# Mutations in a minibinder designed against a universal stress protein

The target was a universal stress protein from Pseudomonadota.

Target sequence: MYKKILIPTDGSALSNAAAHAGVTFARQLGAEVVGIHVAPEYQYPIYAEVIPPDYPTLEGHNAEMRKAGEIYLGEIEKAATAAGVKFSGKTVISDRTAQEIVAAVDEQHCDLIFIGSHGRSGWQRLLLGSVTSKVLATSQIPVLVYRIKQDAAHP

Starting binder sequence: GRRRVAPRFEFSRNSRYNLYFEIDIEGKDVTIWIEVHLRRGGKFDYESDGVDADDEEAVEKAIEEAFKAVIEFLEKEAKAQ

Predicted complex (target, then binder):
Amino acid sequence: MYKKILIPTDGSALSNAAAHAGVTFARQLGAEVVGIHVAPEYQYPIYAEVIPPDYPTLEGHNAEMRKAGEIYLGEIEKAATAAGVKFSGKTVISDRTAQEIVAAVDEQHCDLIFIGSHGRSGWQRLLLGSVTSKVLATSQIPVLVYRIKQDAAHP
Amino acid sequence: GRRRVAPRFEFSRNSRYNLYFEIDIEGKDVTIWIEVHLRRGGKFDYESDGVDADDEEAVEKAIEEAFKAVIEFLEKEAKAQ
Repeated sequence: MYKKILIPTDGSALSNAAAHAGVTFARQLGAEVVGIHVAPEYQYPIYAEVIPPDYPTLEGHNAEMRKAGEIYLGEIEKAATAAGVKFSGKTVISDRTAQEIVAAVDEQHCDLIFIGSHGRSGWQRLLLGSVTSKVLATSQIPVLVYRIKQDAAHP
Repeated sequence: GRRRVAPRFEFSRNSRYNLYFEIDIEGKDVTIWIEVHLRRGGKFDYESDGVDADDEEAVEKAIEEAFKAVIEFLEKEAKAQ
């Protein structure tokens, strides 16, 4: 049975809903949760005739990304603590989001990925976000895709 | 249609299961569907009764019952191995 569940978050409402459901699932299984947030890499102003005065530094960008990751992972941690589920969180700065999620499976010895998808009202079949599609394509372990499909007044 | 890589993407080369959990909200009703696809070609389906979307407690309970059903299925599958 599953013992350690990886839950990615990008801080969006959909990923937060998936993370809350993932903690509920872990509680019912008696599993631990590993949260992961993958933040974008610093964009160097390599080819700039004019650099804006407020352009971020590498150090400033990375500090901001880690702070955002702490906030997003903190929401999962709150849910896990309330449910009595063991939690650990990790922020990674990388442009290779799906690859970092899959790599974290091996690093943290997870045996399930619990990840959200795009919920869209009016669709007749699943449409997955690009990260979720890549994770499904490359994962060596089971992936649970959590989706909210909503009738958004587009009858 | 064209040949897709879908056979190679039948959800990771080493995965035992593809797990799909969906909450569908139509008007005021919430329905929960779960599909589990086994590598052996079998599958498990679950569909809840509709519950009022405005009844947060009923929605939460329906989600917990759906998770319980899939866990019971997965426990049976683990014992069969």

All structures and effects on binding described here were computed, and none was measured in an experiment.

Step 1. The binder was mutated from S to L at position 12, I to L at position 25 and V to I at position 70. The variant ranked lower than the starting design, which remained the incumbent. Binder S12 had grazed target L136 and S139, I25 had paired its backbone with target K149 and rested against Q150, and V70 had touched target F25. The variant could not be placed reliably, so no single mutation could be blamed.

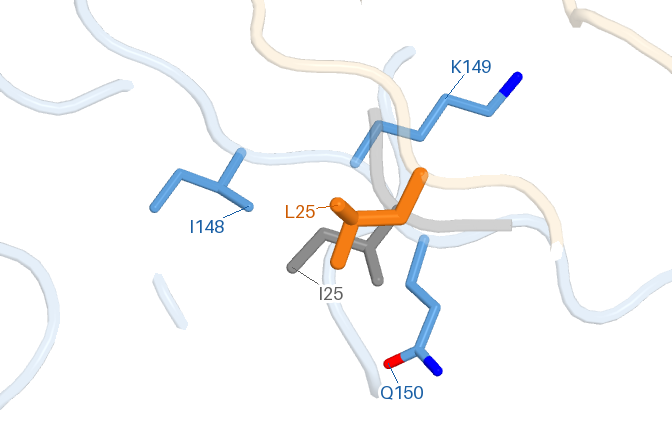
I to L at binder position 25 near target I148, K149 and Q150, with the old side chain gray, the new one orange and target residues blue. Each close-up shows one of several predicted models, with close polar atoms joined by dashes; the description keeps to bonds found in a majority of the models.

Step 2. A lone mutation, I to E at position 25, was predicted to be deleterious. The docking became uncertain. A carboxylate may have been a poor substitute for a branched hydrocarbon that favors strand structure and had lain against target Q150.

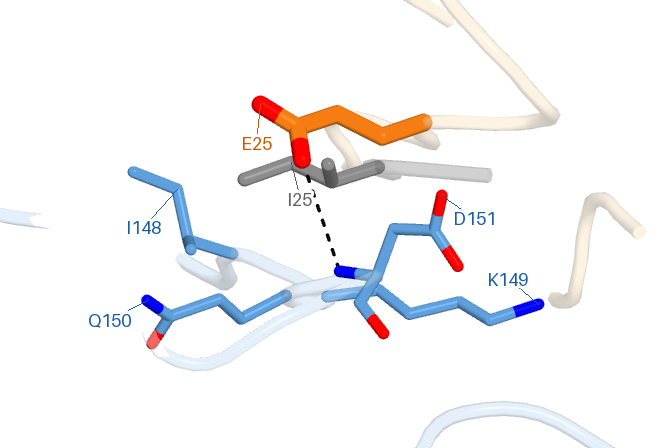
I to E at binder position 25, with target I148, K149, Q150 and D151.

Step 3. Mutating S to P at position 15, F to Y at position 67 and K to L at position 68 put the design behind in the prediction, with no dependable binding mode. Binder S15 had only brushed target I141 and P142, as K68 had brushed target Q28. The helix residue F67 had more to lose, being nestled among target A21, T24, F25 and F114.

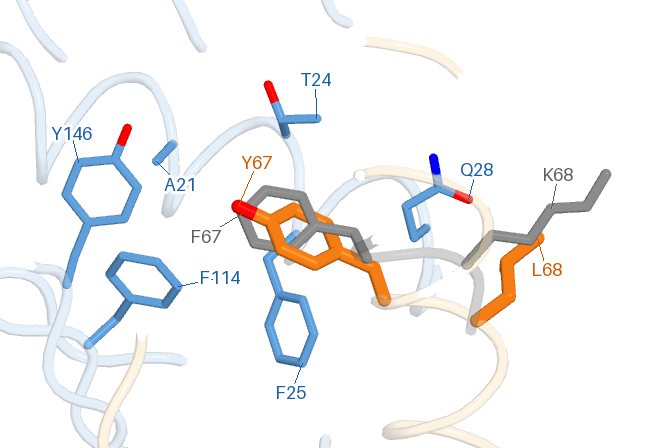
F to Y at binder position 67 and K to L at 68, near target T24, F25, Q28 and F114.

Step 4. The mutation S to T at position 12 was predicted to be neutral and was not kept. This loop residue gave up its faint contact with target L136 and S139, which apparently contributed little.

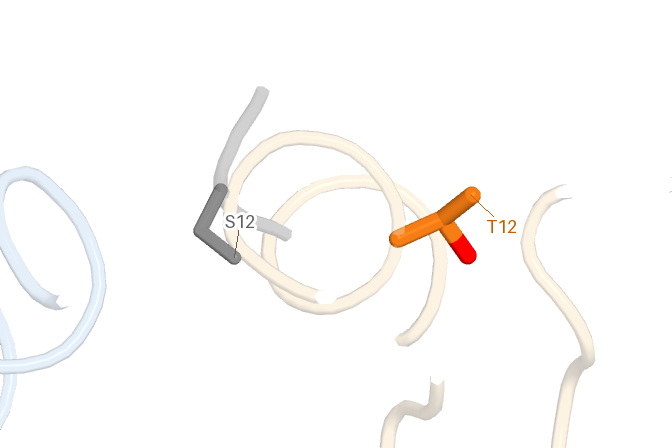
S to T at binder position 12, with the old binder laid onto the new pose and no target residue near enough to draw.

Step 5. With I to Y at position 71, the binder ranked lower. Its helix had set I71 against target F25, Q28 and L29, and the variant had no well-defined placement. That largely nonpolar patch probably suited a compact aliphatic group better than a long ring with a polar tip.

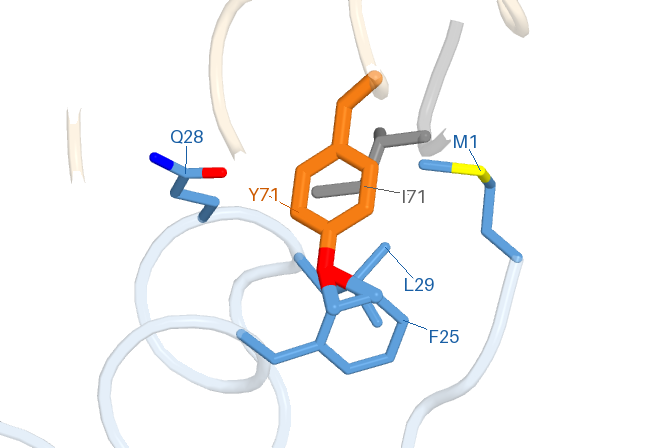
I to Y at binder position 71, with target M1, F25, Q28 and L29.

Step 6. On its own, F to Y at position 67 was predicted to destabilize the complex, leaving the docking in doubt. Only a hydroxyl had been added. The site formed by target A21, T24, F25 and F114 may have offered it neither room nor a hydrogen-bond partner.

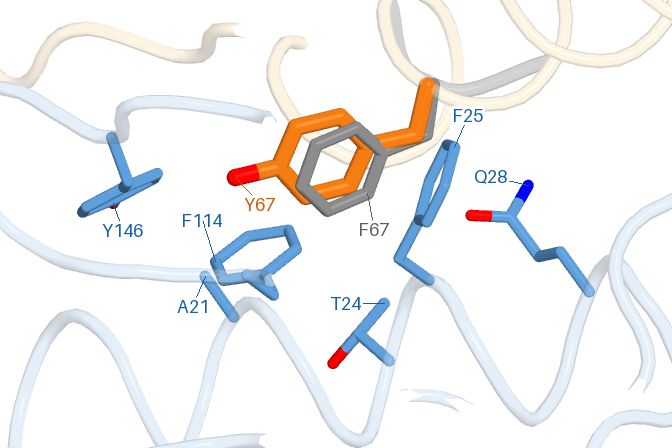
F to Y at binder position 67, laid onto the earlier design's pose, near target A21, T24, F25 and F114.

Step 7. The combination of F to M at position 9, I to W at position 25 and F to S at position 67 came out behind in the prediction and could not be positioned with confidence. Binder F9 had made no lasting contact. Tryptophan added bulk where the binder's strand met target K149 and Q150, while serine removed the ring that had lain against target F25 and F114. Either could have been costly.

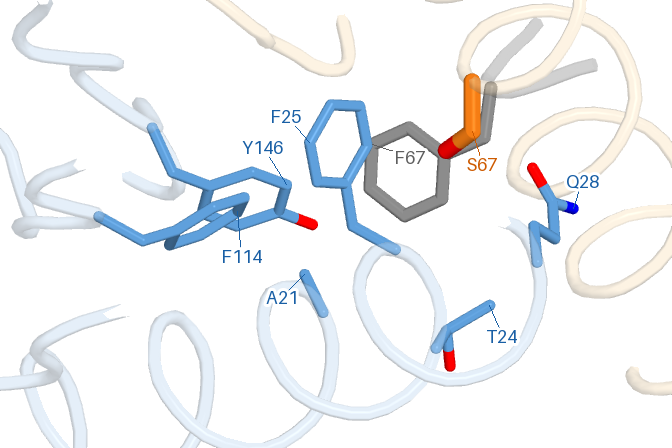
F to S at binder position 67, near target A21, T24, F25 and F114.

Step 8. The mutations E to I at position 22, F to L at position 67 and I to F at position 71 were together predicted to be deleterious. Isoleucine could not reproduce the salt bridge from binder E22 to target R147, and the other mutations reshaped both helix side chains flanking target F25. No reliable complex emerged, which suggested that hydrophobicity alone was not enough.

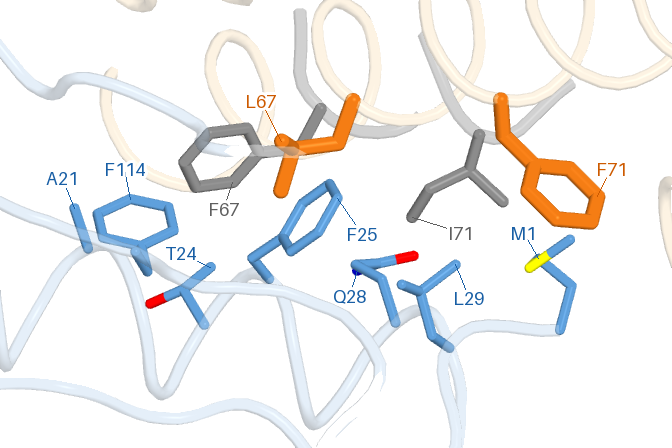
F to L at binder position 67 and I to F at 71, near target F25, Q28, L29 and F114.

Step 9. A variant with E to Y at position 22, F to Y at position 67 and E to A at position 75 ranked lower, and its orientation was unresolved. It lacked the charge that had paired with target R147 and the long side chain at 75 that had reached target M1. Tyrosine at 67 had already been unfavorable alone, so the cost of the others was unknown.

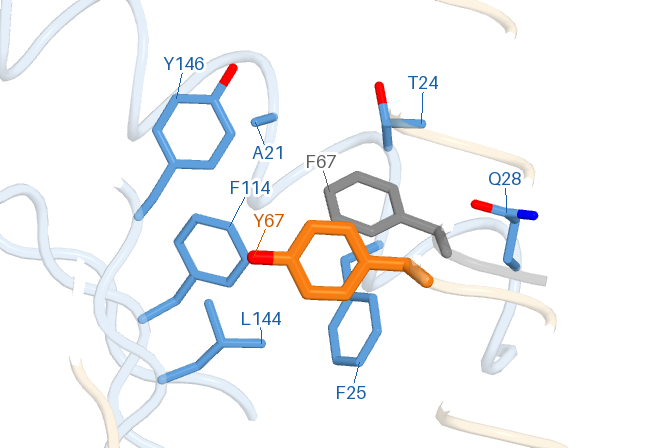
F to Y at binder position 67, laid onto the earlier design's pose, near target F25, F114, L144 and Y146.

Step 10. Mutating L to R at position 19, F to Y at position 67 and E to D at position 75 was predicted to destabilize the complex. Binder L19 had hydrogen-bonded through its backbone to target V143 and V145 and leaned on L144. Arginine brought charge to that nonpolar spot, and aspartate shortened the side chain beside target M1, but tyrosine at 67 might alone have explained the uncertain docking.

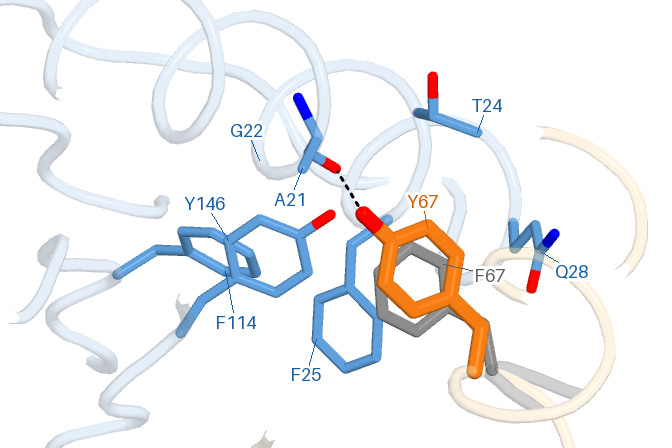
F to Y at binder position 67, near target A21, G22, T24, F25 and F114.

Step 11. With Y to F at position 17, F to Y at position 21 and I to R at position 71, the design fell behind in the prediction. Binder Y17 had touched target P142, F21 had touched target Y146, and I71 had met target F25, Q28 and L29. New polarity at 21 or 71 was a plausible cause, although no trustworthy placement was available to confirm it.

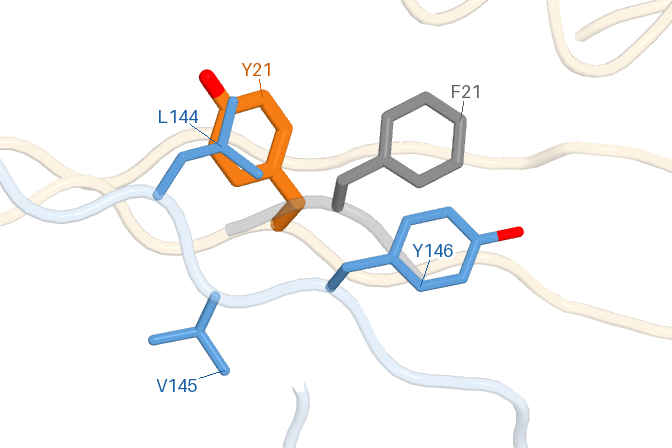
F to Y at binder position 21, laid onto the earlier design's pose, with target L144, V145 and Y146.

Step 12. The single mutation Y to T at position 17 came out far ahead in the prediction, and this variant became the incumbent. Threonine kept the contact with target P142. The gain appeared next door, where binder R16 now lay against target S139 and hydrogen-bonded to the backbone of L136 and S139. The smaller residue probably let the loop settle so that arginine could reach these groups.

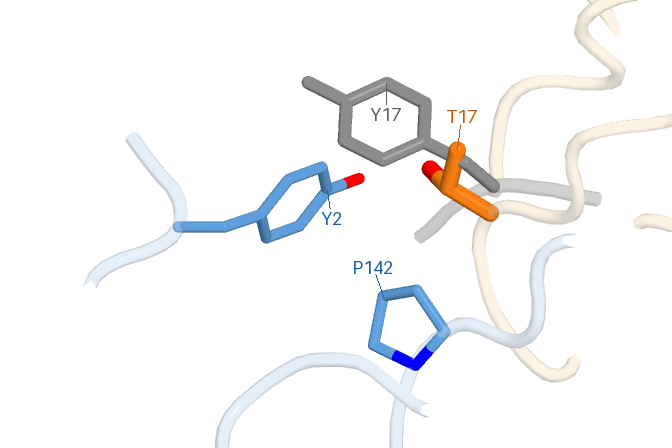
Y to T at binder position 17, with target Y2 and P142.

Step 13. Mutating L to A at position 19, Y to F at position 20 and I to V at position 23 made the design rank far lower than the new incumbent. These strand residues had run along target V143 to K149, with 19 and 23 supplying backbone hydrogen bonds, and all lost their steady contacts. The binder shifted, and its R16 let go of the backbone of target L136 and S139. New contacts from binder F67 to target Y146 and from V70 to target F25 did not compensate. Trimming both aliphatic side chains may have undermined the strand pairing.

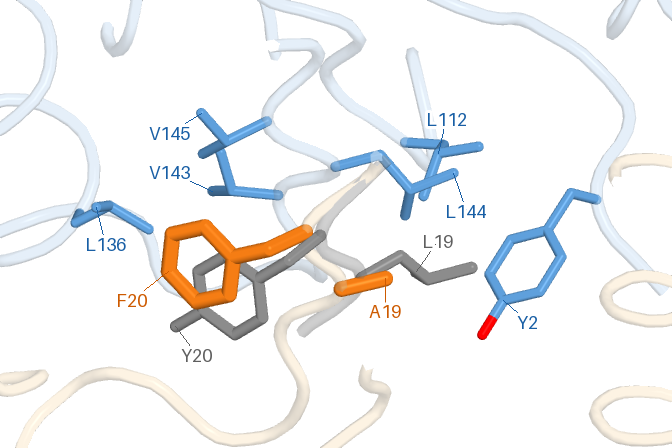
L to A at binder position 19 and Y to F at 20, near target L136, V143, L144 and V145.

Step 14. The mutations F to V at position 11, R to E at position 16 and F to W at position 21 were predicted to be strongly deleterious, and the docking was unreliable. Binder F11 had covered target L136, F21 had adjoined target Y146, and R16 had bonded to the backbone of target L136, S139 and I141. A glutamate side chain cannot donate hydrogen bonds to carbonyls, making it a likely contributor, though it was not tested alone.

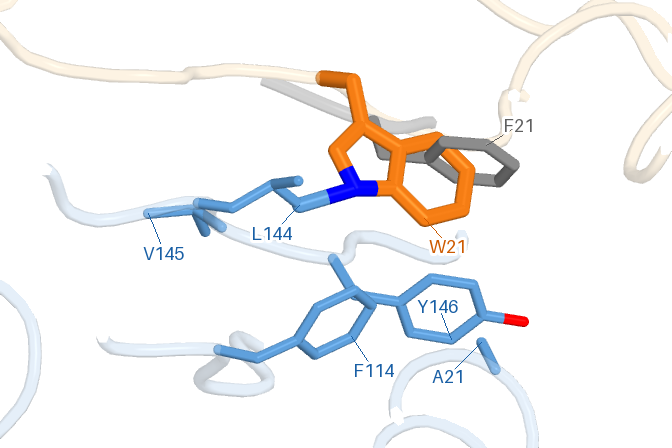
F to W at binder position 21, near target A21, F114, L144, V145 and Y146.

Step 15. Together, R to P at position 13, Y to F at position 20 and F to V at position 21 were predicted to be beneficial, and all were carried into a new incumbent. Binder P13 reached target L136, whereas R13 had made no stable contact. Binder F20 added L136 to its contact with target V145, and V21 added target L144 while keeping Y146 and its backbone bonds to V145 and R147. Elsewhere, binder E64 gained target T24 and I71 gained target M1, while F9 lost target L128. Better nonpolar coverage may explain the result, but no single mutation could be credited.

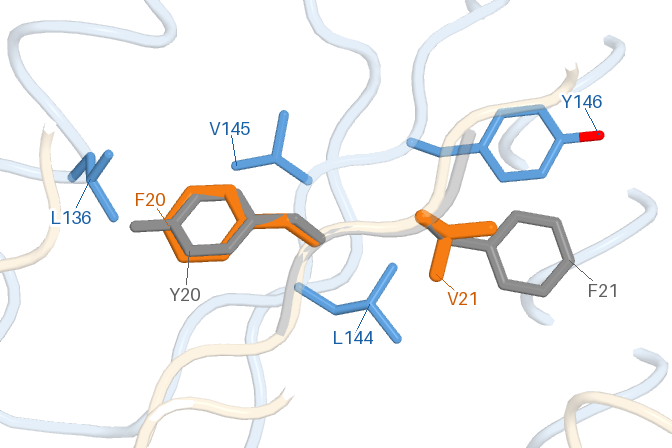
F to V at binder position 21 and Y to F at 20, with target L136, L144, V145 and Y146.

Step 16. After N to I at position 18, the design ranked about level with the incumbent, which was retained. Binder N18 had hydrogen-bonded to the backbone of target V143. Isoleucine touched target L136 instead, and binder T17 took up backbone pairing with V143. Binder R16 lost its bond to target I141, F20 left target L136 and I71 left target M1, so gains and losses seemed to cancel.

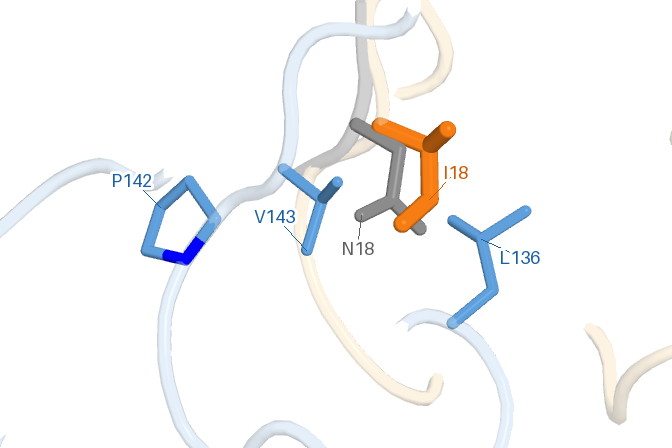
N to I at binder position 18, with target L136, P142 and V143.

Step 17. A variant carrying L to A at position 19, E to S at position 26 and K to R at position 43 came out behind in the prediction. Binder A19 preserved the backbone pairing and the contact with target L144, S26 removed a like charge near target D151, and position 43 stayed clear of the target. These contacts did not explain the decline. Binder R16, however, exchanged its bonds to target L136 and S139 for bonds to Q140, perhaps a poorer arrangement.

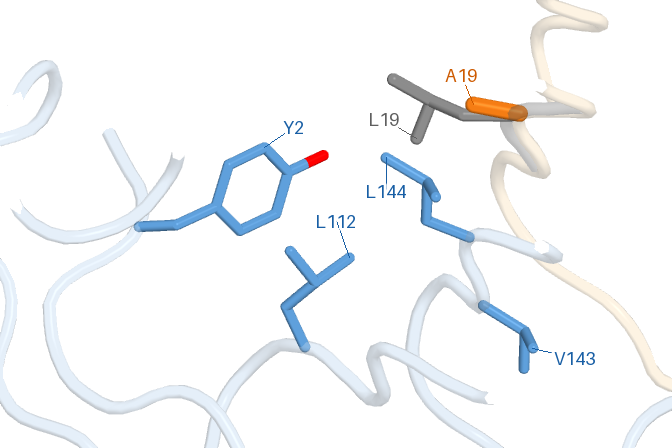
L to A at binder position 19, with target Y2, L112, V143 and L144.

Step 18. Mutating R to T at position 16, L to A at position 19 and D to V at position 24 was predicted to destabilize the complex. Binder T16 touched target Q140 and I141 but made none of arginine's hydrogen bonds. Binder A19 kept its contacts, and position 24 still only skimmed target K149. Among other shifts, binder I71 and L74 left target M1. Losing arginine or the bulk of leucine could each have mattered.

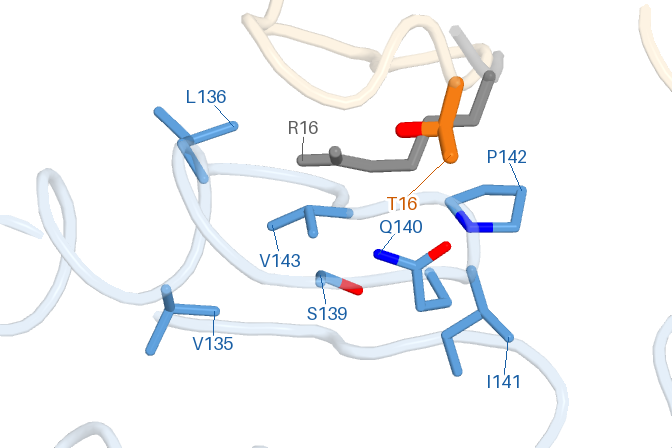
R to T at binder position 16, near target L136, S139, Q140, I141 and P142.

The best design was the incumbent from step 15, which ranked far higher than the start and had a confidently predicted interface. It carried R to P at position 13, Y to T at 17, Y to F at 20 and F to V at 21.

Final binder sequence: GRRRVAPRFEFSPNSRTNLFVEIDIEGKDVTIWIEVHLRRGGKFDYESDGVDADDEEAVEKAIEEAFKAVIEFLEKEAKAQ

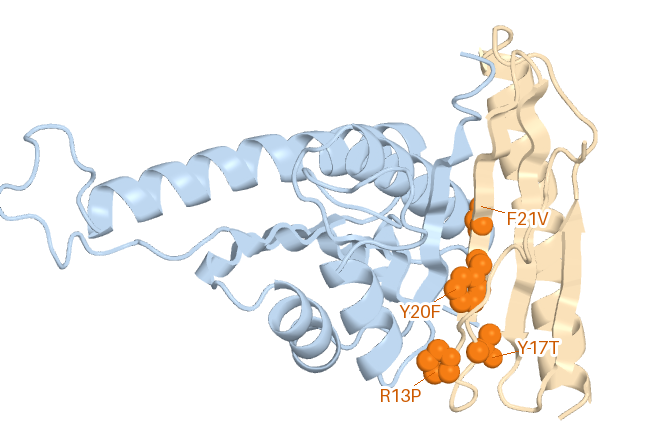
The final complex, with the target pale blue, the binder pale orange and side chains that differ from the start shown as orange spheres.

The predictions favored a binder strand paired with target V143 to D151 through the backbone of positions 19, 21, 23 and 25. The best design furnished it with nonpolar L19, F20, V21, I23 and I25, plus E22 to form a salt bridge with target R147. Glutamate at 25 was unfavorable, and every variant with alanine at 19 ranked lower, though always alongside other mutations.

In the preceding binder loop, the predictions favored threonine over tyrosine at 17, with R16 bonding to the backbone of target L136, S139 and I141. Binder F11, P13 and F20 gathered around target L136. Positions 12 and 18 tolerated the single substitutions tried, whereas both variants lacking R16 fell behind.

On the binder's helix, the predictions favored F67 and I71 against the largely nonpolar surface around target F25, with E64 nearby pairing with target R27. Tyrosine was a residue to avoid at either 67 or 71, and no variant that altered those positions came out ahead.